# Substitutions at a nanobody interface with a LapB domain protein

The target was a LapB rubredoxin metal binding domain-containing protein from Candidatus Tectomicrobia, possibly a single domain of it.

Target: MADENLTSPSPLRCPTCGAADQTGDTCRRCRSDLRLLQRLEADRAAELRVLARALVAGQWPEALLAAQYIHTLRQDDMSFRILGVCQLLSGQIETASATYQQHRTEIPPLS

Starting nanobody: QVQLVESGGGLVQAGGSLRLSCAASGSVRNIISMGWYRQAPGKQRELVAAITILGIIVYADSVKGRFTISRDNAKNTVYLQMNSLKPGDTAVYYCNLKIYRGRSPPDYWGQGTQVTVSS

The two are predicted to dock like this:
């Protein structure tokens, strides 16, 4: 069965040299400072939990705010999908349609 | 129009395991979340675990690491695997389903299944 938990952690990748599997404050390869990246990803993971709780509680405005913040921290396939869903739940149908169109043009997935 | 059927409850010794299931039938579409709440005597109903629309999972802190929620999308069924059970897990467990239907999404609740953990 496929794992449906979107909050599963992913290994950090150094944004300067591309070296994967970073766990420390400094890139193992190029010694770039990774502390801001680590904080942003931790904030993003925490906000995903905020989002999930708001969805379970039916708090659509709170879910939308969390989805927007997640999207500003790093845009990827998940953040576009979450944002669109929360826009729909909040009754913002035209906004959700625009988010869907932007998703297809900015994140063209082949996998 | 929506019916939830829970199963899998019962009496178990501390340290044991149980697996709850909840099957949704009827006009089931646009699921926002599906999961489990529990209520012990004299206490308020509390969230145990839920899976949301994009697969994001929420657990109560008291069950994290011991309970696992999963979903079978083809059957509109959610499961709760409960390991390392403690007497404090004794409660009536209720399946909950939240569906998007515009401005006032309804909640649907199962009838509840008793879980009793003896020492």
């Amino acid at each position: 069965m496929a794992d449906e938990n979107l909050t599963s952690p992913s290994p950090l990748r150094c944004p300067t040299c591309g070296a994967a599997d970073q766990t420390g404050d400094t890139c193992r390869r190029c010694r770039s400072d990774l502390r801001l990246l680590q904080r942003l990803e931790a904030d993003r993971a925490a906000e995903l939990r905020v989002l999930a709780r708001a969805l379970v509680a039916g708090q659509w405005p709170e879910a939308l705010l969390a989805a927007q913040y997640i999207h500003t921290l790093r845009q990827d396939d998940m953040s576009f999908r979450i944002l669109g869903v929360c826009q729909l739940l909040s009754g913002q149908i035209e906004t959700a349609s625009a988010t869907y169109q932007q998703h297809r043009t900015e994140i063209p997935p082949l996998s | 129009q929506v019916q939830l059927v829970e199963s899998g409850g019962g009496l178990v010794q501390a340290g044991g395991s149980l697996r709850l299931s909840c099957a949704a039938s009827g006009s089931v579409r646009n699921i926002i979340s599906m999961g489990w709440y529990r209520q012990a005597p004299g206490k308020q109903r509390e969230l145990v675990a839920a899976i949301t629309i994009l697969g994001i999972i929420v657990y109560a802190d008291s069950v994290k690491g011991r309970f696992t929620i999963s979903r079978d999308n083809a059957k509109n069924t959610v499961y709760l695997q409960m390991n390392s059970l403690k007497p404090g897990d004794t409660a009536v467990y209720y399946c909950n389903l939240k569906i998007y239907r515009g401005r006032s999404p309804p909640d649907y609740w199962g009838q509840g299944t008793q879980v009793t953990v003896s020492s």

The site was a largely hydrophobic, helical surface running from target Leu48 to Leu89. The nanobody's CDR2 lay across Ala52, Leu55, Ile82 and Val85 and approached the target's N-terminal segment, while CDR1 and CDR3 met Trp60 and Leu89. Residues are numbered sequentially along each chain, not by an antibody scheme.

All structures were predicted, and every effect on binding was computed from them rather than measured. Each candidate carried one nanobody substitution and was compared with the parent sequence, the leading design at that point.

## The rim of the site

I32V shortened a CDR1 residue that rested against target Trp60 and Leu89. The modelled interface was essentially unchanged. Val32 kept Trp60 and traded Leu89 for Leu55, so either branched side chain seemed to suit this hydrophobic patch.

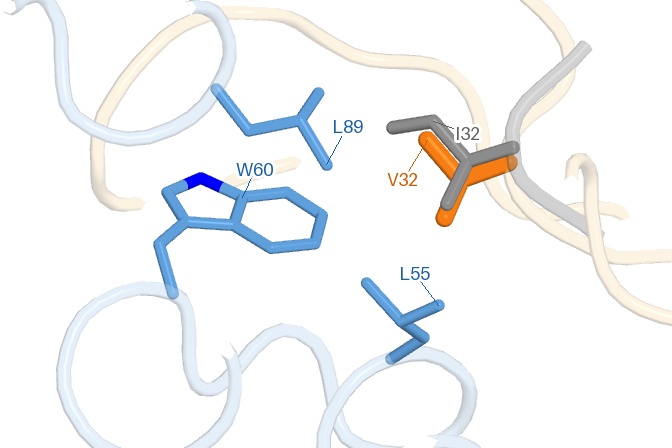
I32V beside target Leu55, Trp60 and Leu89, with the old side chain gray, the new one orange and target residues blue. Only one of the repeated predictions is pictured each time, with dashes for its possible hydrogen bonds; the text goes by what most predictions agree on, which may be fewer bonds.

G55T added a side chain where CDR2 grazed target Asn5 and Leu6. The modelled interface held steady. Thr55 only brushed Leu6, apparently finding little to grip.

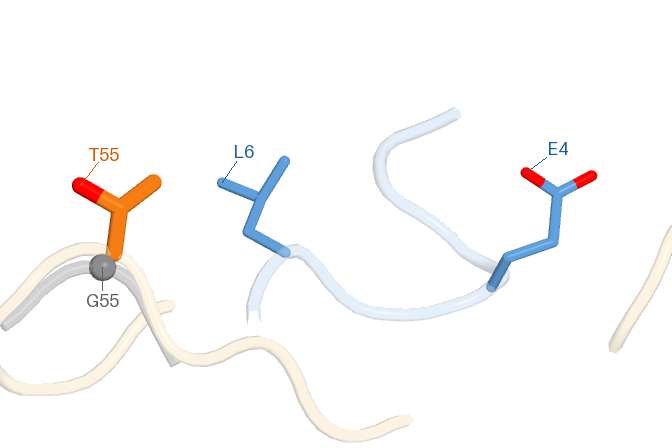
G55T with target Glu4 and Leu6.

I57M replaced an isoleucine lying against target Asn5. Again, the modelled interface neither improved nor deteriorated. Met57 reached target Ala2 instead, and nanobody Lys98 gained a hydrogen bond to the target's Val56 backbone, but CDR2 lost contacts with Arg81 and Val85. The starting sequence remained the parent.

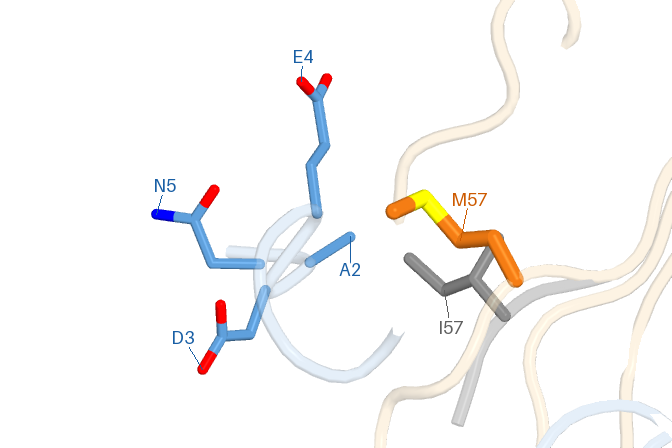
I57M with target Ala2, Asp3, Glu4 and Asn5.

## Facing target Val56

S33A removed the hydroxyl from a CDR1 serine in slight contact with target Val56. This made no real difference to the modelled interface. Ala33 settled against Val56, a reasonable nonpolar match, but was not carried forward.

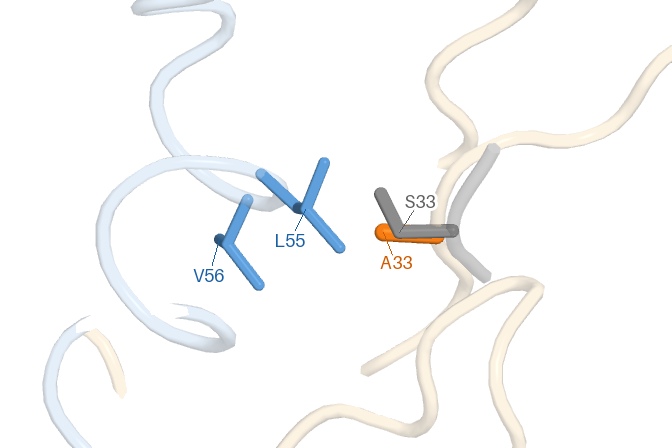
S33A with target Leu55 and Val56.

S33K put lysine in place of the same serine at the edge of Val56. The modelled interface deteriorated sharply, and no reliable binding arrangement emerged. A long, charged side chain probably could not fit against this nonpolar surface.

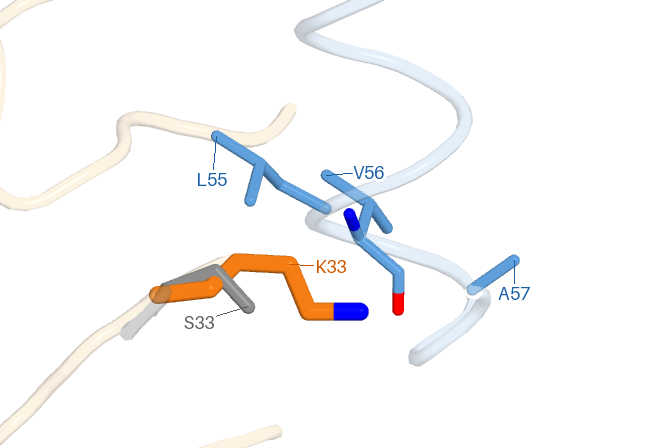
S33K laid onto the parent's pose, with target Leu55, Val56 and Ala57.

A50M enlarged a CDR2 alanine that also just reached target Val56. A large deterioration followed, with the model unable to place the nanobody with confidence. Methionine is hydrophobic, so crowding is the likelier explanation. The parent kept Ser33 and Ala50.

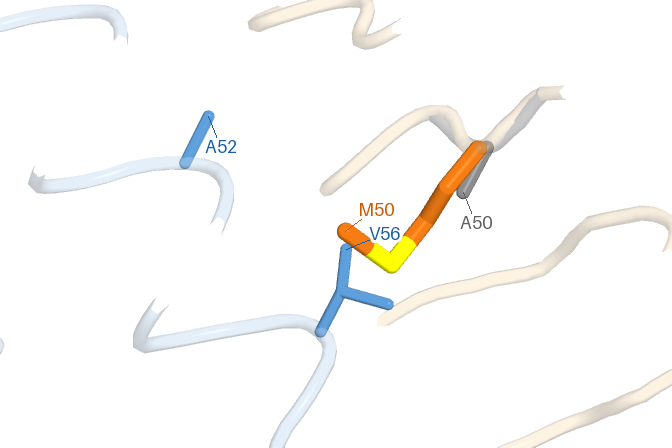
A50M laid onto the parent's pose, with target Ala52 and Val56.

## CDR2 along the helices

L54R exchanged a leucine that contacted target Arg81 and Ile82. The modelled interface deteriorated severely, leaving the complex's geometry uncertain. Arginine would presumably have brought a positive charge into hydrophobic surroundings, close to the like charge of Arg81.

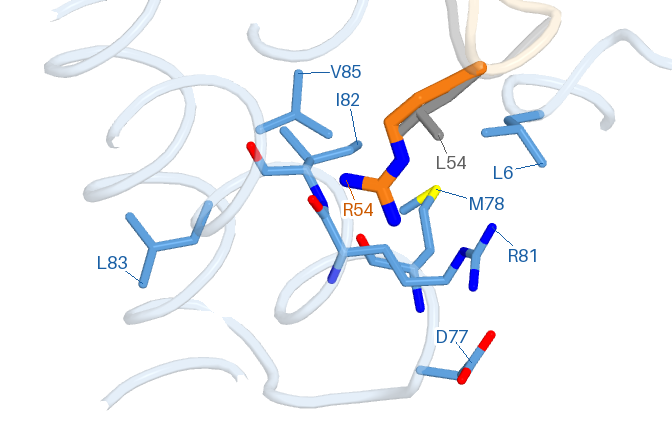
L54R laid onto the parent's pose, with target residues including Met78, Arg81, Ile82 and Val85.

I56V trimmed an isoleucine lying against target Leu6 and Ala52. The modelled interface deteriorated, and the prediction gave no dependable placement. The shorter side chain may have lacked reach, although there were no trustworthy contacts to confirm this.

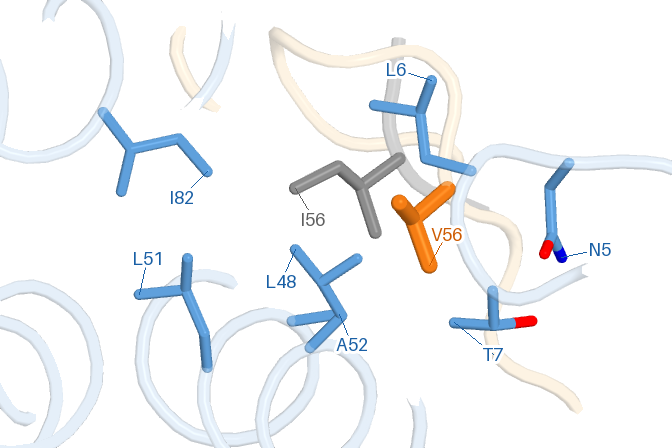
I56V with target residues including Leu6, Thr7, Leu48 and Ala52.

L54V shortened the leucine next to target Arg81 and Ile82. The modelled interface stayed about level. Val54 retained only Ile82, suggesting that a smaller nonpolar residue was tolerated without offering any advantage. The parent was still the starting sequence.

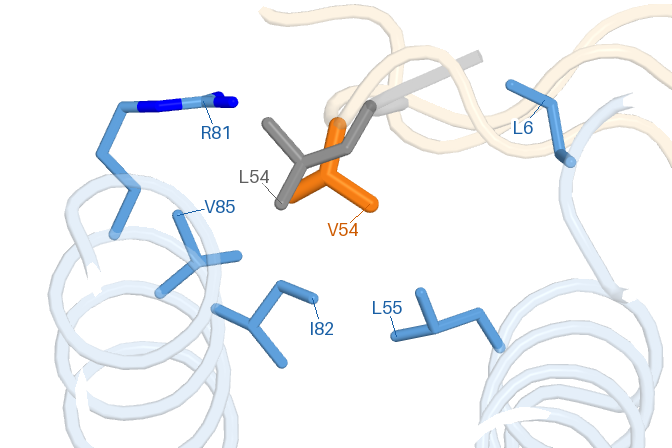
L54V with target Leu6, Leu55, Arg81, Ile82 and Val85.

I53F introduced an aromatic ring where isoleucine touched target Val85. The modelled interface improved. Phe53 contacted both Val85 and Leu55, probably helping by spanning hydrophobic side chains on separate helices. Elsewhere, nanobody Lys98 lost its Trp60 contact but formed a hydrogen bond to the target's Val56 backbone. This candidate became the parent sequence.

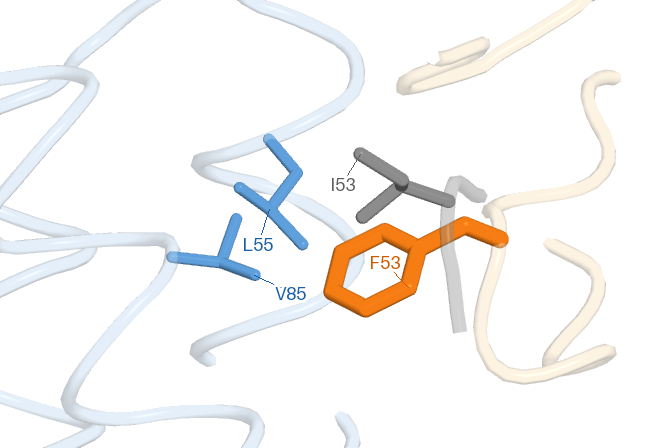
I53F with target Leu55 and Val85.

V58L lengthened a valine that sat against target Ala52, Arg53 and Val56. No appreciable change appeared in the modelled interface. Leu58 met the same residues, so its extra carbon seemingly added little, and the parent kept valine.

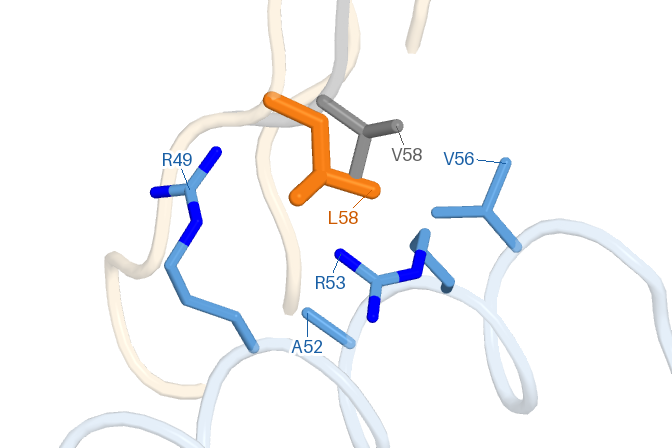
V58L with target Arg49, Ala52, Arg53 and Val56.

I56E placed a negative charge where isoleucine now contacted target Thr7, Leu48 and Ala52. The result was an improved modelled interface. Glu56 kept the Thr7 and Ala52 contacts and hydrogen-bonded to Thr7, while the neighbouring Gly55 backbone bonded to target Asn5. Unlike valine, glutamate may have had both the reach and the polar tip to suit this border of the hydrophobic patch. The new parent carried I53F and I56E.

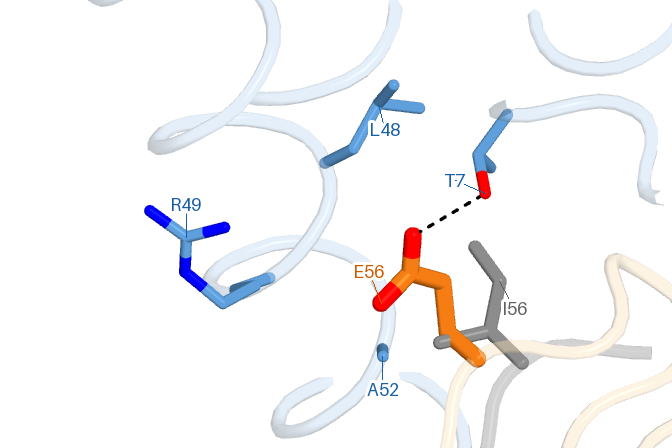
I56E with target Thr7, Leu48, Arg49 and Ala52.

L54F put a ring in place of the leucine, which by then touched target Thr7 and Ile82. The modelled interface improved. Phe54 nestled among Leu48, Leu51, Ala52, Leu55, Met78 and Ile82, apparently filling a hydrophobic pocket that leucine and valine had underused and that arginine had not suited.

Its neighbours adjusted: Glu56 gained contacts with target Leu48 and Arg49, Phe53 left Leu55, and Gly55 lost its hydrogen bond to Asn5. L54F joined the parent sequence.

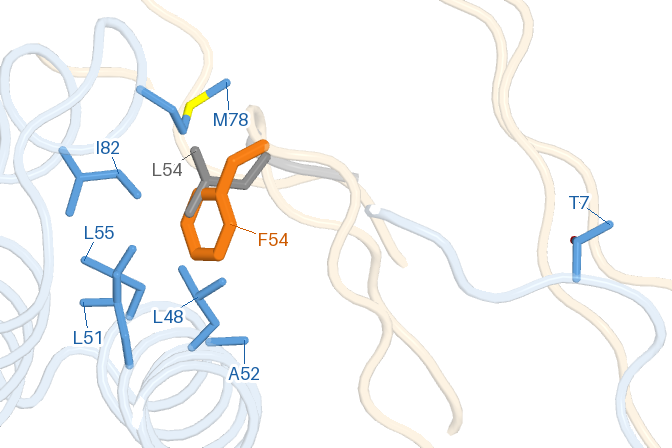
L54F with target residues including Leu48, Leu51, Ala52, Leu55, Met78 and Ile82.

## CDR1 and CDR2 around target Leu55

S33P replaced the serine that still skimmed target Val56. The modelled interface deteriorated greatly, and no credible docked arrangement was found. Proline restricts the backbone and lacks an amide hydrogen, so it may have distorted the end of CDR1.

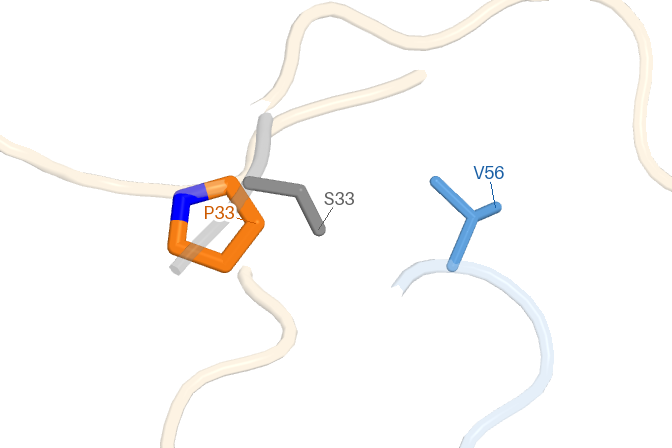
S33P laid onto the parent's pose, with target Val56.

F53Y added a hydroxyl to the ring now resting on target Ile82 and Val85. This time the modelled interface deteriorated. Tyr53 kept only Val85, and the adjacent Phe54 lost target Met78. The hydroxyl was probably awkward to accommodate on this nonpolar surface, disturbing both rings. Phe53 stayed in the parent.

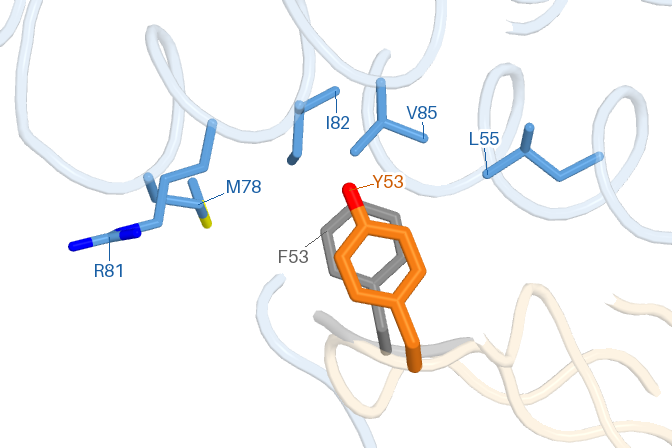
F53Y with target Leu55, Met78, Arg81, Ile82 and Val85.

S33V offered a branched side chain in place of the serine bordering target Val56. The modelled interface was left much as before. Val33 touched target Leu55, while nanobody Lys98 lost its Trp60 contact and met Val56. Like alanine, valine seemed compact enough to fit without helping, and it was not retained.

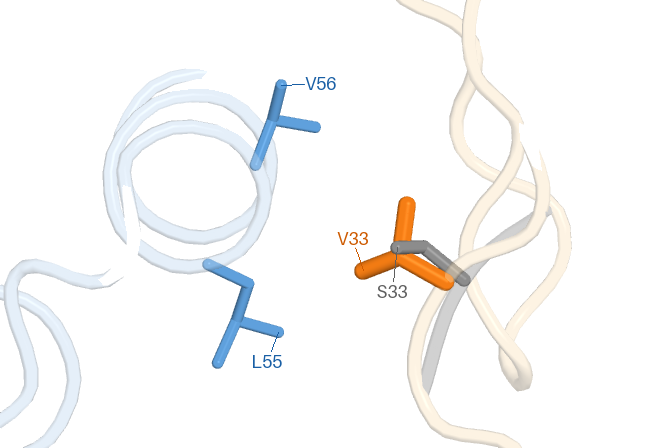
S33V with target Leu55 and Val56.

## The assembled complex

The best design overall combined I53F, L54F and I56E. Its modelled interface was confidently predicted and greatly improved over that of the starting nanobody.

Final nanobody: QVQLVESGGGLVQAGGSLRLSCAASGSVRNIISMGWYRQAPGKQRELVAAITFFGEIVYADSVKGRFTISRDNAKNTVYLQMNSLKPGDTAVYYCNLKIYRGRSPPDYWGQGTQVTVSS

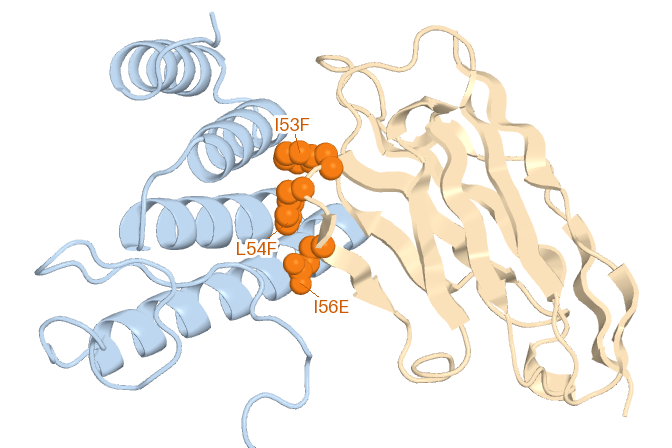
The whole final complex, with the target pale blue, the nanobody pale orange and side chains that differ from the start as orange spheres.

## What this target wants from a binder

The predictions favored nonpolar aromatic rings at nanobody positions 53 and 54, with Phe54 in the pocket between target Leu48, Leu55, Met78 and Ile82, and Phe53 against Ile82 and Val85. Tyrosine at 53 and arginine at 54 were disfavored.

At position 56 they preferred glutamate to isoleucine, and isoleucine to valine. Glu56 finally lay against target Leu48, Arg49 and Ala52. Its Thr7 hydrogen bond was not among the final model's main contacts, so the source of its advantage remained uncertain.

Target Val56 was another anchor. Nanobody Leu47 and Ala50 covered it, while Tyr37 and Lys98 hydrogen-bonded to its backbone. The predictions favored small side chains nearby: alanine rather than methionine at 50, and serine, alanine or valine rather than lysine or proline at 33.

Further out, nanobody Ile32 met target Leu55 and Leu89, Tyr100 met Leu88 and Leu89, and Lys98 and Pro106 lay against Trp60. Conservative hydrophobic substitutions at 32, 57 and 58, and threonine at 55, were tolerated but brought no predicted gain in binding.